# Side-chain swaps in a minibinder against a Methanocella DUF2124 protein

A leucine at the start of a helix marked this site on the DUF2124 domain-containing protein from Methanocella, offering a binder both a side chain to pack against and a backbone to hydrogen-bond with.

Target sequence: MYKVVETTKGLSPLLKTFKAQMAALGMQRAHKIVFLGSAGTCVPFIELFAYTIRNDHVEMFLVPDAILEETRSVWHVPGIGMQAGGAADPHGADFVIVLGGLSMPGSKVDAAGTAERIKAILKPGGKVMGICFMSMFEKAGWYGKVPFDVVIDANIDPIQVQKFEP

Starting minibinder, 86 residues: GYDRWFVEVLSFFIWQFLMMQGYPNAQEIVDAARGKIEKFGKKYVKSTEEAVDLTDKAMDKVMDYVRKNGAEKLADVMDDLLAQIQ

Predicted starting complex, target first:
């Protein structure tokens, strides 16, 4: 069952919340962080979230439309921001972060397909975070199908942190 | 750059807010305001930190305006709202 454990408002607190939740889930140096999101709509937000942890010495990757073969590295380029780099391998992830754009109508993947891809790339003991807008994961019925440990539901007012309670 | 990031994220948050407030024409309103948002972003947004700060401040002004006045004239007043946060 998912319960609201934090409520906030605004983009700056959303970013602080993301960073705090990654820390609370045990993010450490050299961890592998894999973002899954739609190629068009999620990329600016993935870049923003990746920016918040740019100095935590983690390896970051982007998987557009959850197509594992299209995985790219992500790194900070001063003066430009977070950028997608060359082709990379998403397997062995310590964290998989799923953006809500994947749950929208017209997406190339459904909840079952997303869960399969997470299972394929996540380390034993790895964590899964969802980040969505307008309650998209709940509305799309992804709760109970995708194994989220934490979901950040960002409606700008309010932004909610929801935690799975067994 | 940073100004393009600002434009995309602010436009999305305005759209999201208008949809949640029940405006089925949210995209039309955002499209009408987009040029003003772009002009502001190019002039004032020079870093990621500025982009985040100005997005928050712009959203506060937009939400306050729409809650008091509705969204019909939002695009018309966008320059005035953005002028209040620079």
């Amino acid at each position: 069952m998912y319960k609201v454990v934090e409520t906030t408002k605004g983009l700056s607190p959303l970013l602080k919340t993301f960073k705090a939740q990654m820390a609370a889930l045990g993010m450490q140096r050299a961890h592998k962080i894999v973002f899954l999101g739609s190629a068009g709509t999620c990329v600016p937000f993935i870049e923003l979230f990746a920016y918040t942890i740019r100095n935590d010495h983690v390896e970051m990757f982007l998987v557009p439309d959850a197509i594992l073969e299209e995985t790219r590295s992500v790194w900070h380029v001063p003066g430009i921001g977070m950028q997608a780099g060359g082709a990379a391998d998403p397997h062995g992830a310590d964290f998989v972060i799923v953006l809500g754009g994947l749950s929208m109508p017209g997406s190339k993947v459904d909840a079952a397909g997303t869960a399969e891809r997470i299972k394929a790339i996540l380390k034993p003991g790895g964590k899964v975070m969802g980040i969505c807008f307008m309650s998209m994961f709940e509305k799309a019925g992804w709760y109970g199908k995708v194994p989220f440990d934490v979901v950040i539901d960002a409606n700008i007012d309010p932004i909610q942190v929801q935690k799975f309670e067994p | 750059g940073y100004d393009r990031w600002f434009v995309e994220v602010l436009s999305f948050f305005i759209w999201q807010f208008l949809m949640m407030q029940g405006y089925p024409n949210a995209q039309e309103i955002v499209d009408a305001a987009r040029g003003k948002i772009e002009k502001f972003g190019k002039k004032y947004v020079k870093s990621t930190e500025e982009a985040v700060d100005l997005t928050d401040k712009a959203m506060d002004k937009v939400m306050d305006y729409v809650r008091k006045n509705g969204a019909e004239k939002l695009a018309d007043v966008m320059d005035d709202l953005l002028a209040q946060i620079q």

That leucine, target L11, met both the first and third helices of the binder. All structures and changes in binding described here were predicted by computation, and none was measured. Each step applied swaps to the baseline, the best design up to that point. Swap positions always refer to the binder.

Step 1. The swaps were Y to R at position 2, which lay against target G79 and I80, and D to H at position 56, which hydrogen-bonded to the backbone of target L11 and S12. The modelled interface deteriorated sharply, and the starting design remained the baseline. No reliable binding pose emerged, so neither swap could be singled out.

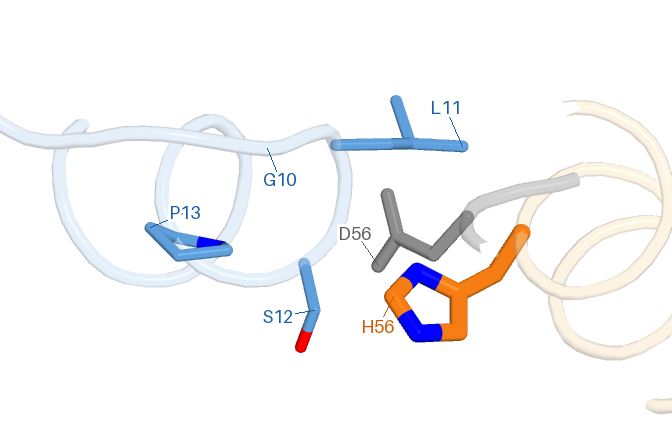
D to H at position 56 beside target G10, L11, S12 and P13, with the old side chain gray, the new one orange and target residues blue. Dashes in these pictures mark polar contacts in a single prediction; only those that persist from model to model count as bonds in the text.

Step 2. F to V at position 13 shrank a side chain touching target L11, F45, F133 and I156, while T to V at position 48 removed a hydroxyl beside target Y51. Predicted binding was essentially unchanged, and neither was kept. Binder V13 reached only I156, and V48 still met Y51. The ring apparently mattered less than its contacts implied, unless the other swap compensated.

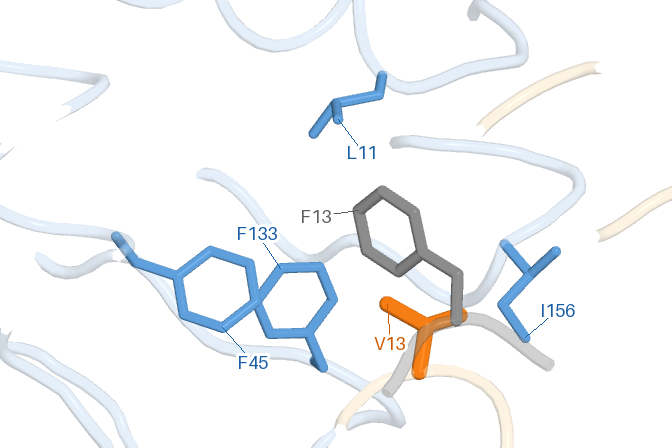
F to V at position 13, with target L11, F45, F133 and I156.

Step 3. Q to V at position 16 came with D to M at position 56. The glutamine had touched target F133, M134 and N155 and bonded to the A154 backbone, while the aspartate held the backbone of L11 and S12. The calculation strongly disfavored the pair. The binder could not be placed with confidence, perhaps because both polar attachments had become hydrophobic.

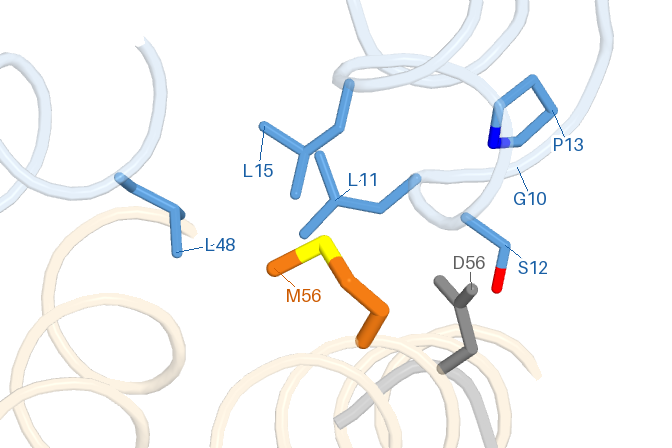
D to M at position 56, with target G10, L11, S12 and L15.

Step 4. F to W at position 13 enlarged the ring near target L11 and F45, and W to G at position 15 removed a side chain resting on target M134. Predicted binding stayed about level, and the baseline stood. Binder W13 kept the old contacts except F45, and G15 made no lasting contact. Binder Q16 left target A154 and N155, while binder F12 gained M136, possibly offsetting the losses.

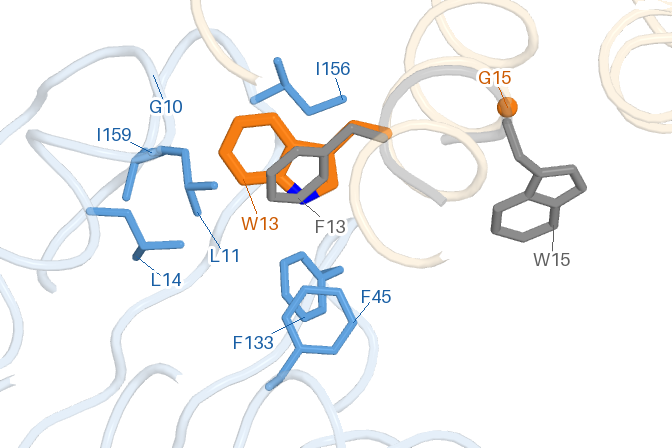
F to W at position 13 and W to G at position 15, with target L11, F45, F133 and I156.

Step 5. Early in the first helix, Y to H at position 2 changed the ring against target G79 and I80, and W to Y at position 5 changed the one against target L48. The modelled interface improved greatly, and this became the baseline. Binder H2 bonded to the backbone of G79 and I80. Y5 packed against target P44, E47 and L48 and hydrogen-bonded to E47 and the M82 backbone, while binder V9 gained L11. Adding polar bonds to ring packing probably helped, though neither swap was tested alone.

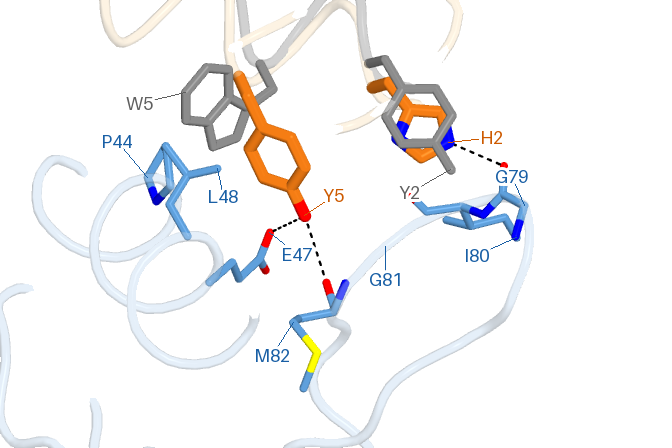
W to Y at position 5 and Y to H at position 2, with target P44, E47, L48, G79, I80 and M82.

Step 6. F to R at position 13 put a charge among target L11, F45, F133 and I156, and M to W at position 20 enlarged a residue that grazed target M134 and N155. Predicted binding was greatly reduced. Binder R13 only brushed G10, L11 and I156, W20 found no stable partner, and binder W15 lost M134. Arginine was probably a poor match for this hydrophobic patch.

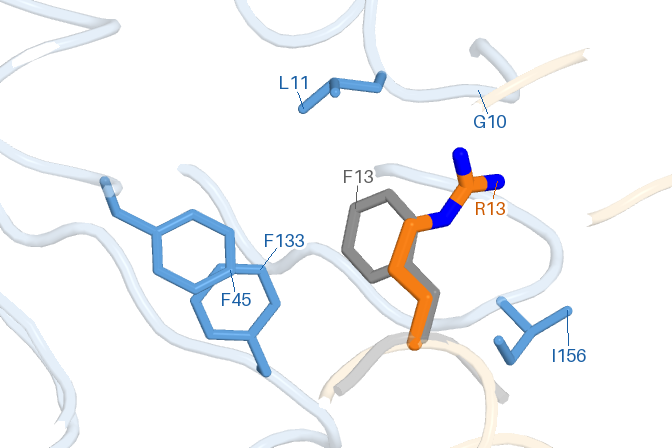
F to R at position 13, with target G10, L11, F45, F133 and I156.

Step 7. F to L at position 13, in that same patch, accompanied D to Y at position 56, at the backbone of target L11 and S12. The variant was heavily disfavored by the calculation. It had no trustworthy pose. Since valine had been tolerated at 13, the missing aspartate was the likelier cause.

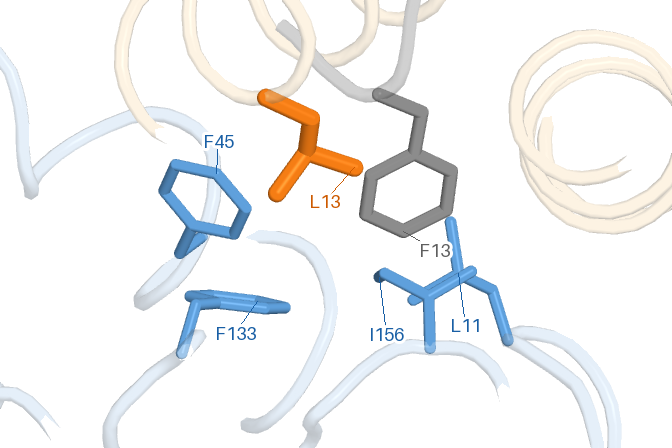
F to L at position 13, with target L11, F45, F133 and I156.

Step 8. F to Y at position 13 added a hydroxyl to the ring in the hydrophobic patch, and T to I at position 48 put more hydrocarbon beside target Y51. Predicted binding improved, and both were carried forward. Binder Y13 kept L11, F45 and I156 but not F133, I48 stayed on Y51, and binder M63 gained I156. Better packing may have outweighed the loss of the bonds from binder Y5 and Q16 to the target backbone, but the contacts gave no clear explanation.

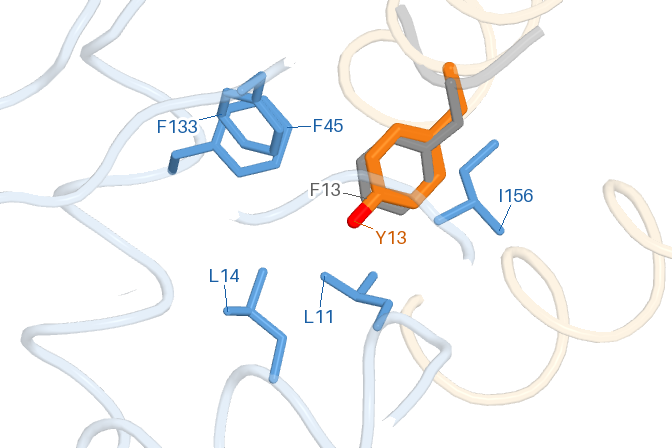
F to Y at position 13, with target L11, L14, F45, F133 and I156.

Step 9. Y to W at position 5 restored the original residue where tyrosine had met target E47 and L48, and I to V at position 48 trimmed the side chain on target Y51. The calculation showed no real preference, so the baseline stayed. Binder W5 packed against P44, E47 and L48 and bonded to E47, while V48 retained Y51. Either hydrogen-bonding ring seemed to serve at position 5 in this setting.

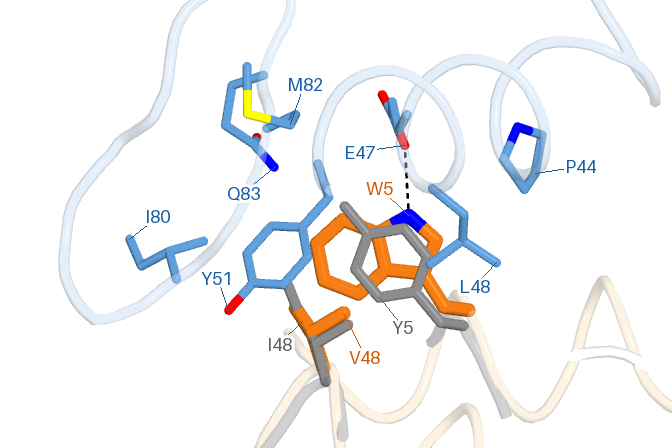
Y to W at position 5 and I to V at position 48, with target P44, E47, L48 and Y51.

Step 10. H to Y at position 2 returned tyrosine to the contact with target G79 and I80, and I to M at position 48 lengthened the side chain on target Y51. The calculation favored the pair, which entered the baseline. Binder Y2 bonded to target H76 and the G79 backbone and lay along G79 to G81, while M48 reached target L48 as well as Y51. Binder R4 gained bonds to the backbone of I80 and M82, and Y5 regained M82. Closer engagement of this strand and methionine's reach may both have contributed.

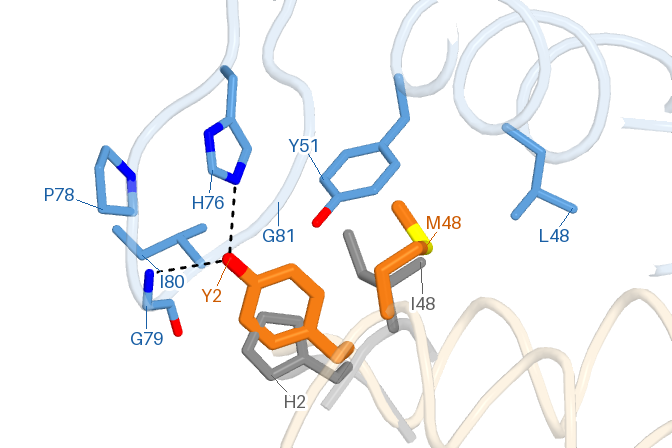
H to Y at position 2 and I to M at position 48, with target L48, Y51, H76, G79, I80 and G81.

Step 11. R to I at position 4 removed a salt bridge to target E47 and bonds to I80, M82 and Q83. D to L at position 56 replaced the partner of the target's L11 and S12 backbone. Predicted binding fell steeply. No dependable pose remained, plausibly because neither hydrocarbon side chain could supply those polar interactions.

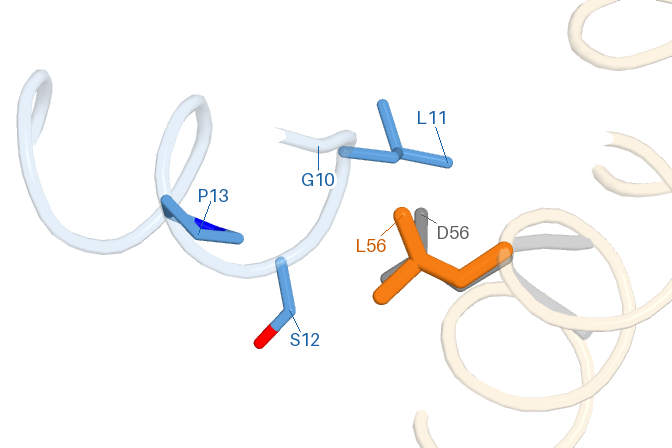
D to L at position 56, with target G10, L11, S12 and P13.

Step 12. D to L at position 56, again at target L11 and S12, was combined with F to L at position 12, whose ring touched target F45 and F133. The modelled interface deteriorated severely. The binder's placement was uncertain even with R4 intact, which pointed toward the swap shared with the previous step.

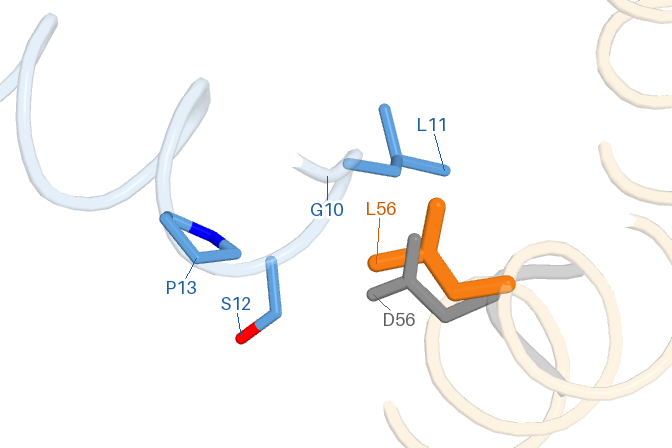
D to L at position 56, with the variant laid onto the earlier design's pose beside target G10, L11, S12 and P13.

Step 13. Y to L at position 5 removed the ring bonded to target E47 and M82, and Q to L at position 16 replaced the amide beside target F133 and M134. The calculation strongly disfavored this design. Both leucines packed, binder L5 against P44 and L48, and L16 against F133, M134 and I156. However, binder Y2 lost H76 and R4 lost its bonds to the target backbone, suggesting that Y5 had supported its neighbors' hydrogen bonds.

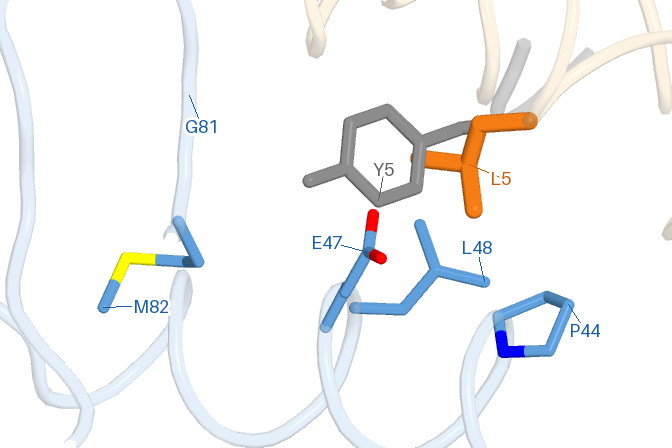
Y to L at position 5, with target P44, E47, L48, G81 and M82.

Step 14. Y to R at position 5 and F to M at position 12 replaced the rings lying against target E47 and L48 and against F45 and F133, respectively. Predicted binding was much reduced. Binder R5 formed a salt bridge with E47 and kept the M82 bond but left L48, while M12 touched target T41 and F45. Binder Y2 and R4 lost the same bonds as in step 13. A new charge pair apparently could not make up for the missing rings.

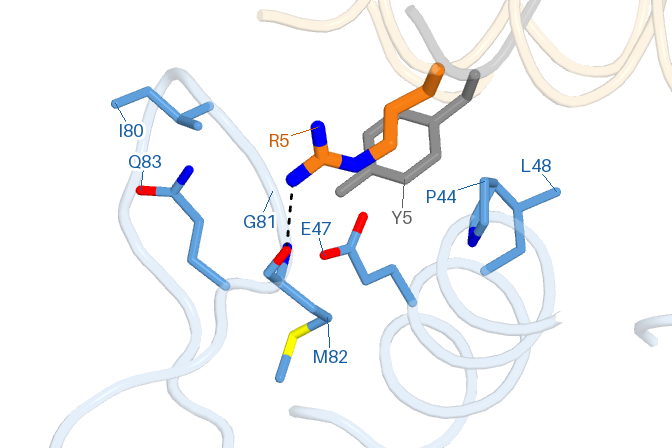
Y to R at position 5, with target P44, E47, L48 and M82.

Step 15. F to Y at position 12 added a hydroxyl near target F45 and F133, and V to F at position 52 enlarged a residue nestled against target L11, S12 and L15. The modelled interface deteriorated markedly. Binder Y12 kept its partners, but F52 left L11 and S12, resting on L15 and L48, and binder Y13 lost F45. Crowding at 52 was a plausible cause, though the hydroxyl may also have carried a cost.

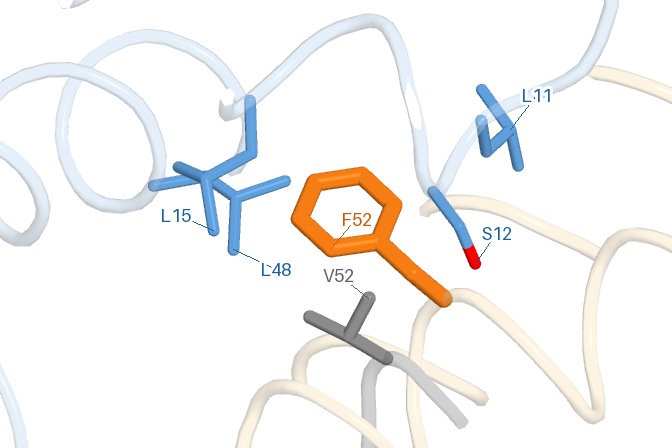
V to F at position 52, with target L11, S12, L15 and L48.

Step 16. E to R at position 8 reversed a charge beside target P44, and Q to G at position 16 deleted the side chain on target F133 and M134. Predicted binding was reduced. Binder R8 kept P44 and bonded to the G40 backbone, but G16 only skimmed M134 and I156. Lost packing or glycine's tendency to loosen a helix could explain the decline.

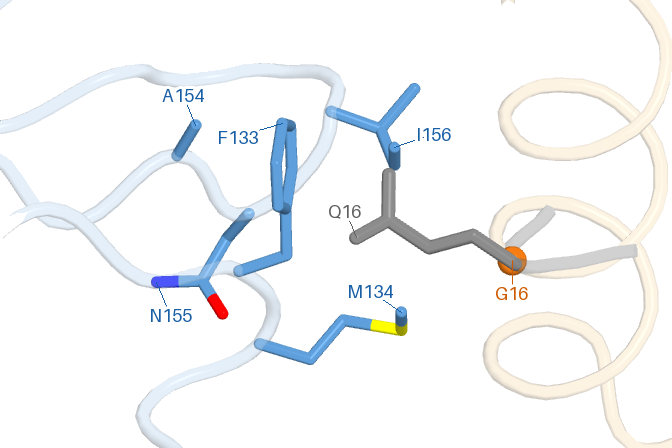
Q to G at position 16, with target F133, M134, A154, N155 and I156.

Step 17. V to K at position 9 brought a charge to the contact with target L11 and F45, and D to F at position 56 put a ring by the L11 and S12 backbone. The pair was strongly disfavored by the calculation. No convincing pose was found, and either a buried lysine or the lost hydrogen bonds could have been responsible.

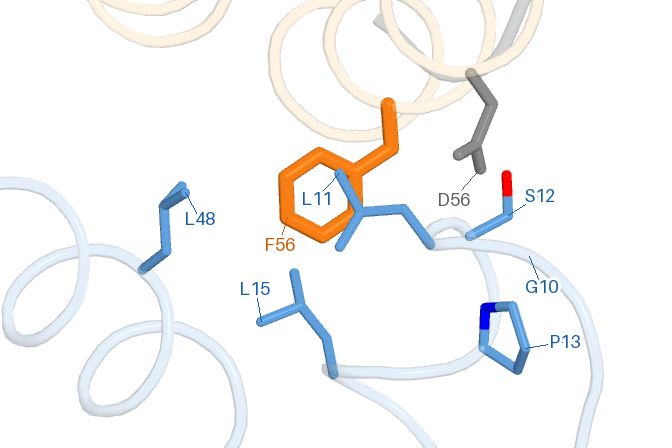
D to F at position 56, with target G10, L11, S12 and L15.

Step 18. Y to H at position 2 shortened the residue bonded to target H76 and G79, and T to Y at position 55 enlarged one touching target L11. Predicted binding dropped sharply. Binder H2 merely touched G79, and R4 lost its bonds to the target backbone. Binder Y55 kept L11, but Y13 lost it. Since histidine had served in earlier baselines, bulk at 55 probably contributed.

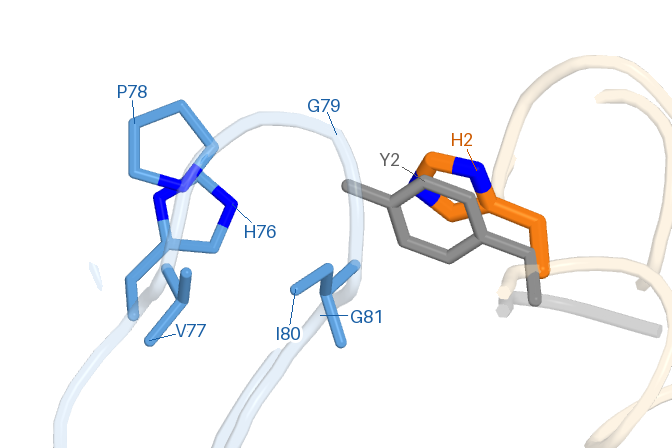
Y to H at position 2, with target H76, G79, I80 and G81.

The best design was the baseline set in step 10, with predicted binding greatly improved over the start. Its net changes were W to Y at position 5, F to Y at position 13 and T to M at position 48.

Final sequence: GYDRYFVEVLSFYIWQFLMMQGYPNAQEIVDAARGKIEKFGKKYVKSMEEAVDLTDKAMDKVMDYVRKNGAEKLADVMDDLLAQIQ

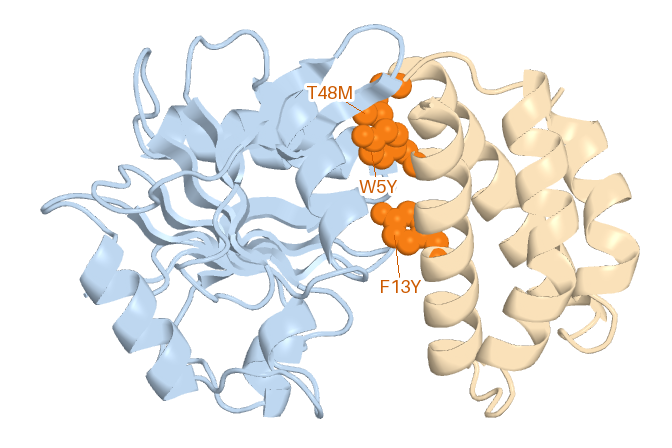
The whole final complex, with the target pale blue, the binder pale orange and the side chains that differ from the start as orange spheres.

On the binder's third helix, the predictions favored keeping D56, whose small carboxylate suits the exposed backbone at the start of a helix, here target L11 and S12. Every variant lacking it lost a reliable pose, although each carried another swap too. They also favored compact side chains at binder positions 52 and 55, and a hydrophobic one at 48, where methionine spanned target L48 and Y51.

On the first helix, the favored arrangement joined Y2, R4 and a hydrogen-bonding aromatic at 5 to target E47 and the segment from H76 to Q83. Binder V9, F12 and an uncharged residue at 13, tyrosine in the best design, covered target L11, F45, F133 and I156, with binder Q16 against F133 and M134. As far as paired swaps could show, the things to avoid were positive charge at 9 or 13, large rings at 52 or 55, loss of the ring at 5 or 12, glycine at 16 and, above all, replacement of the aspartate at 56.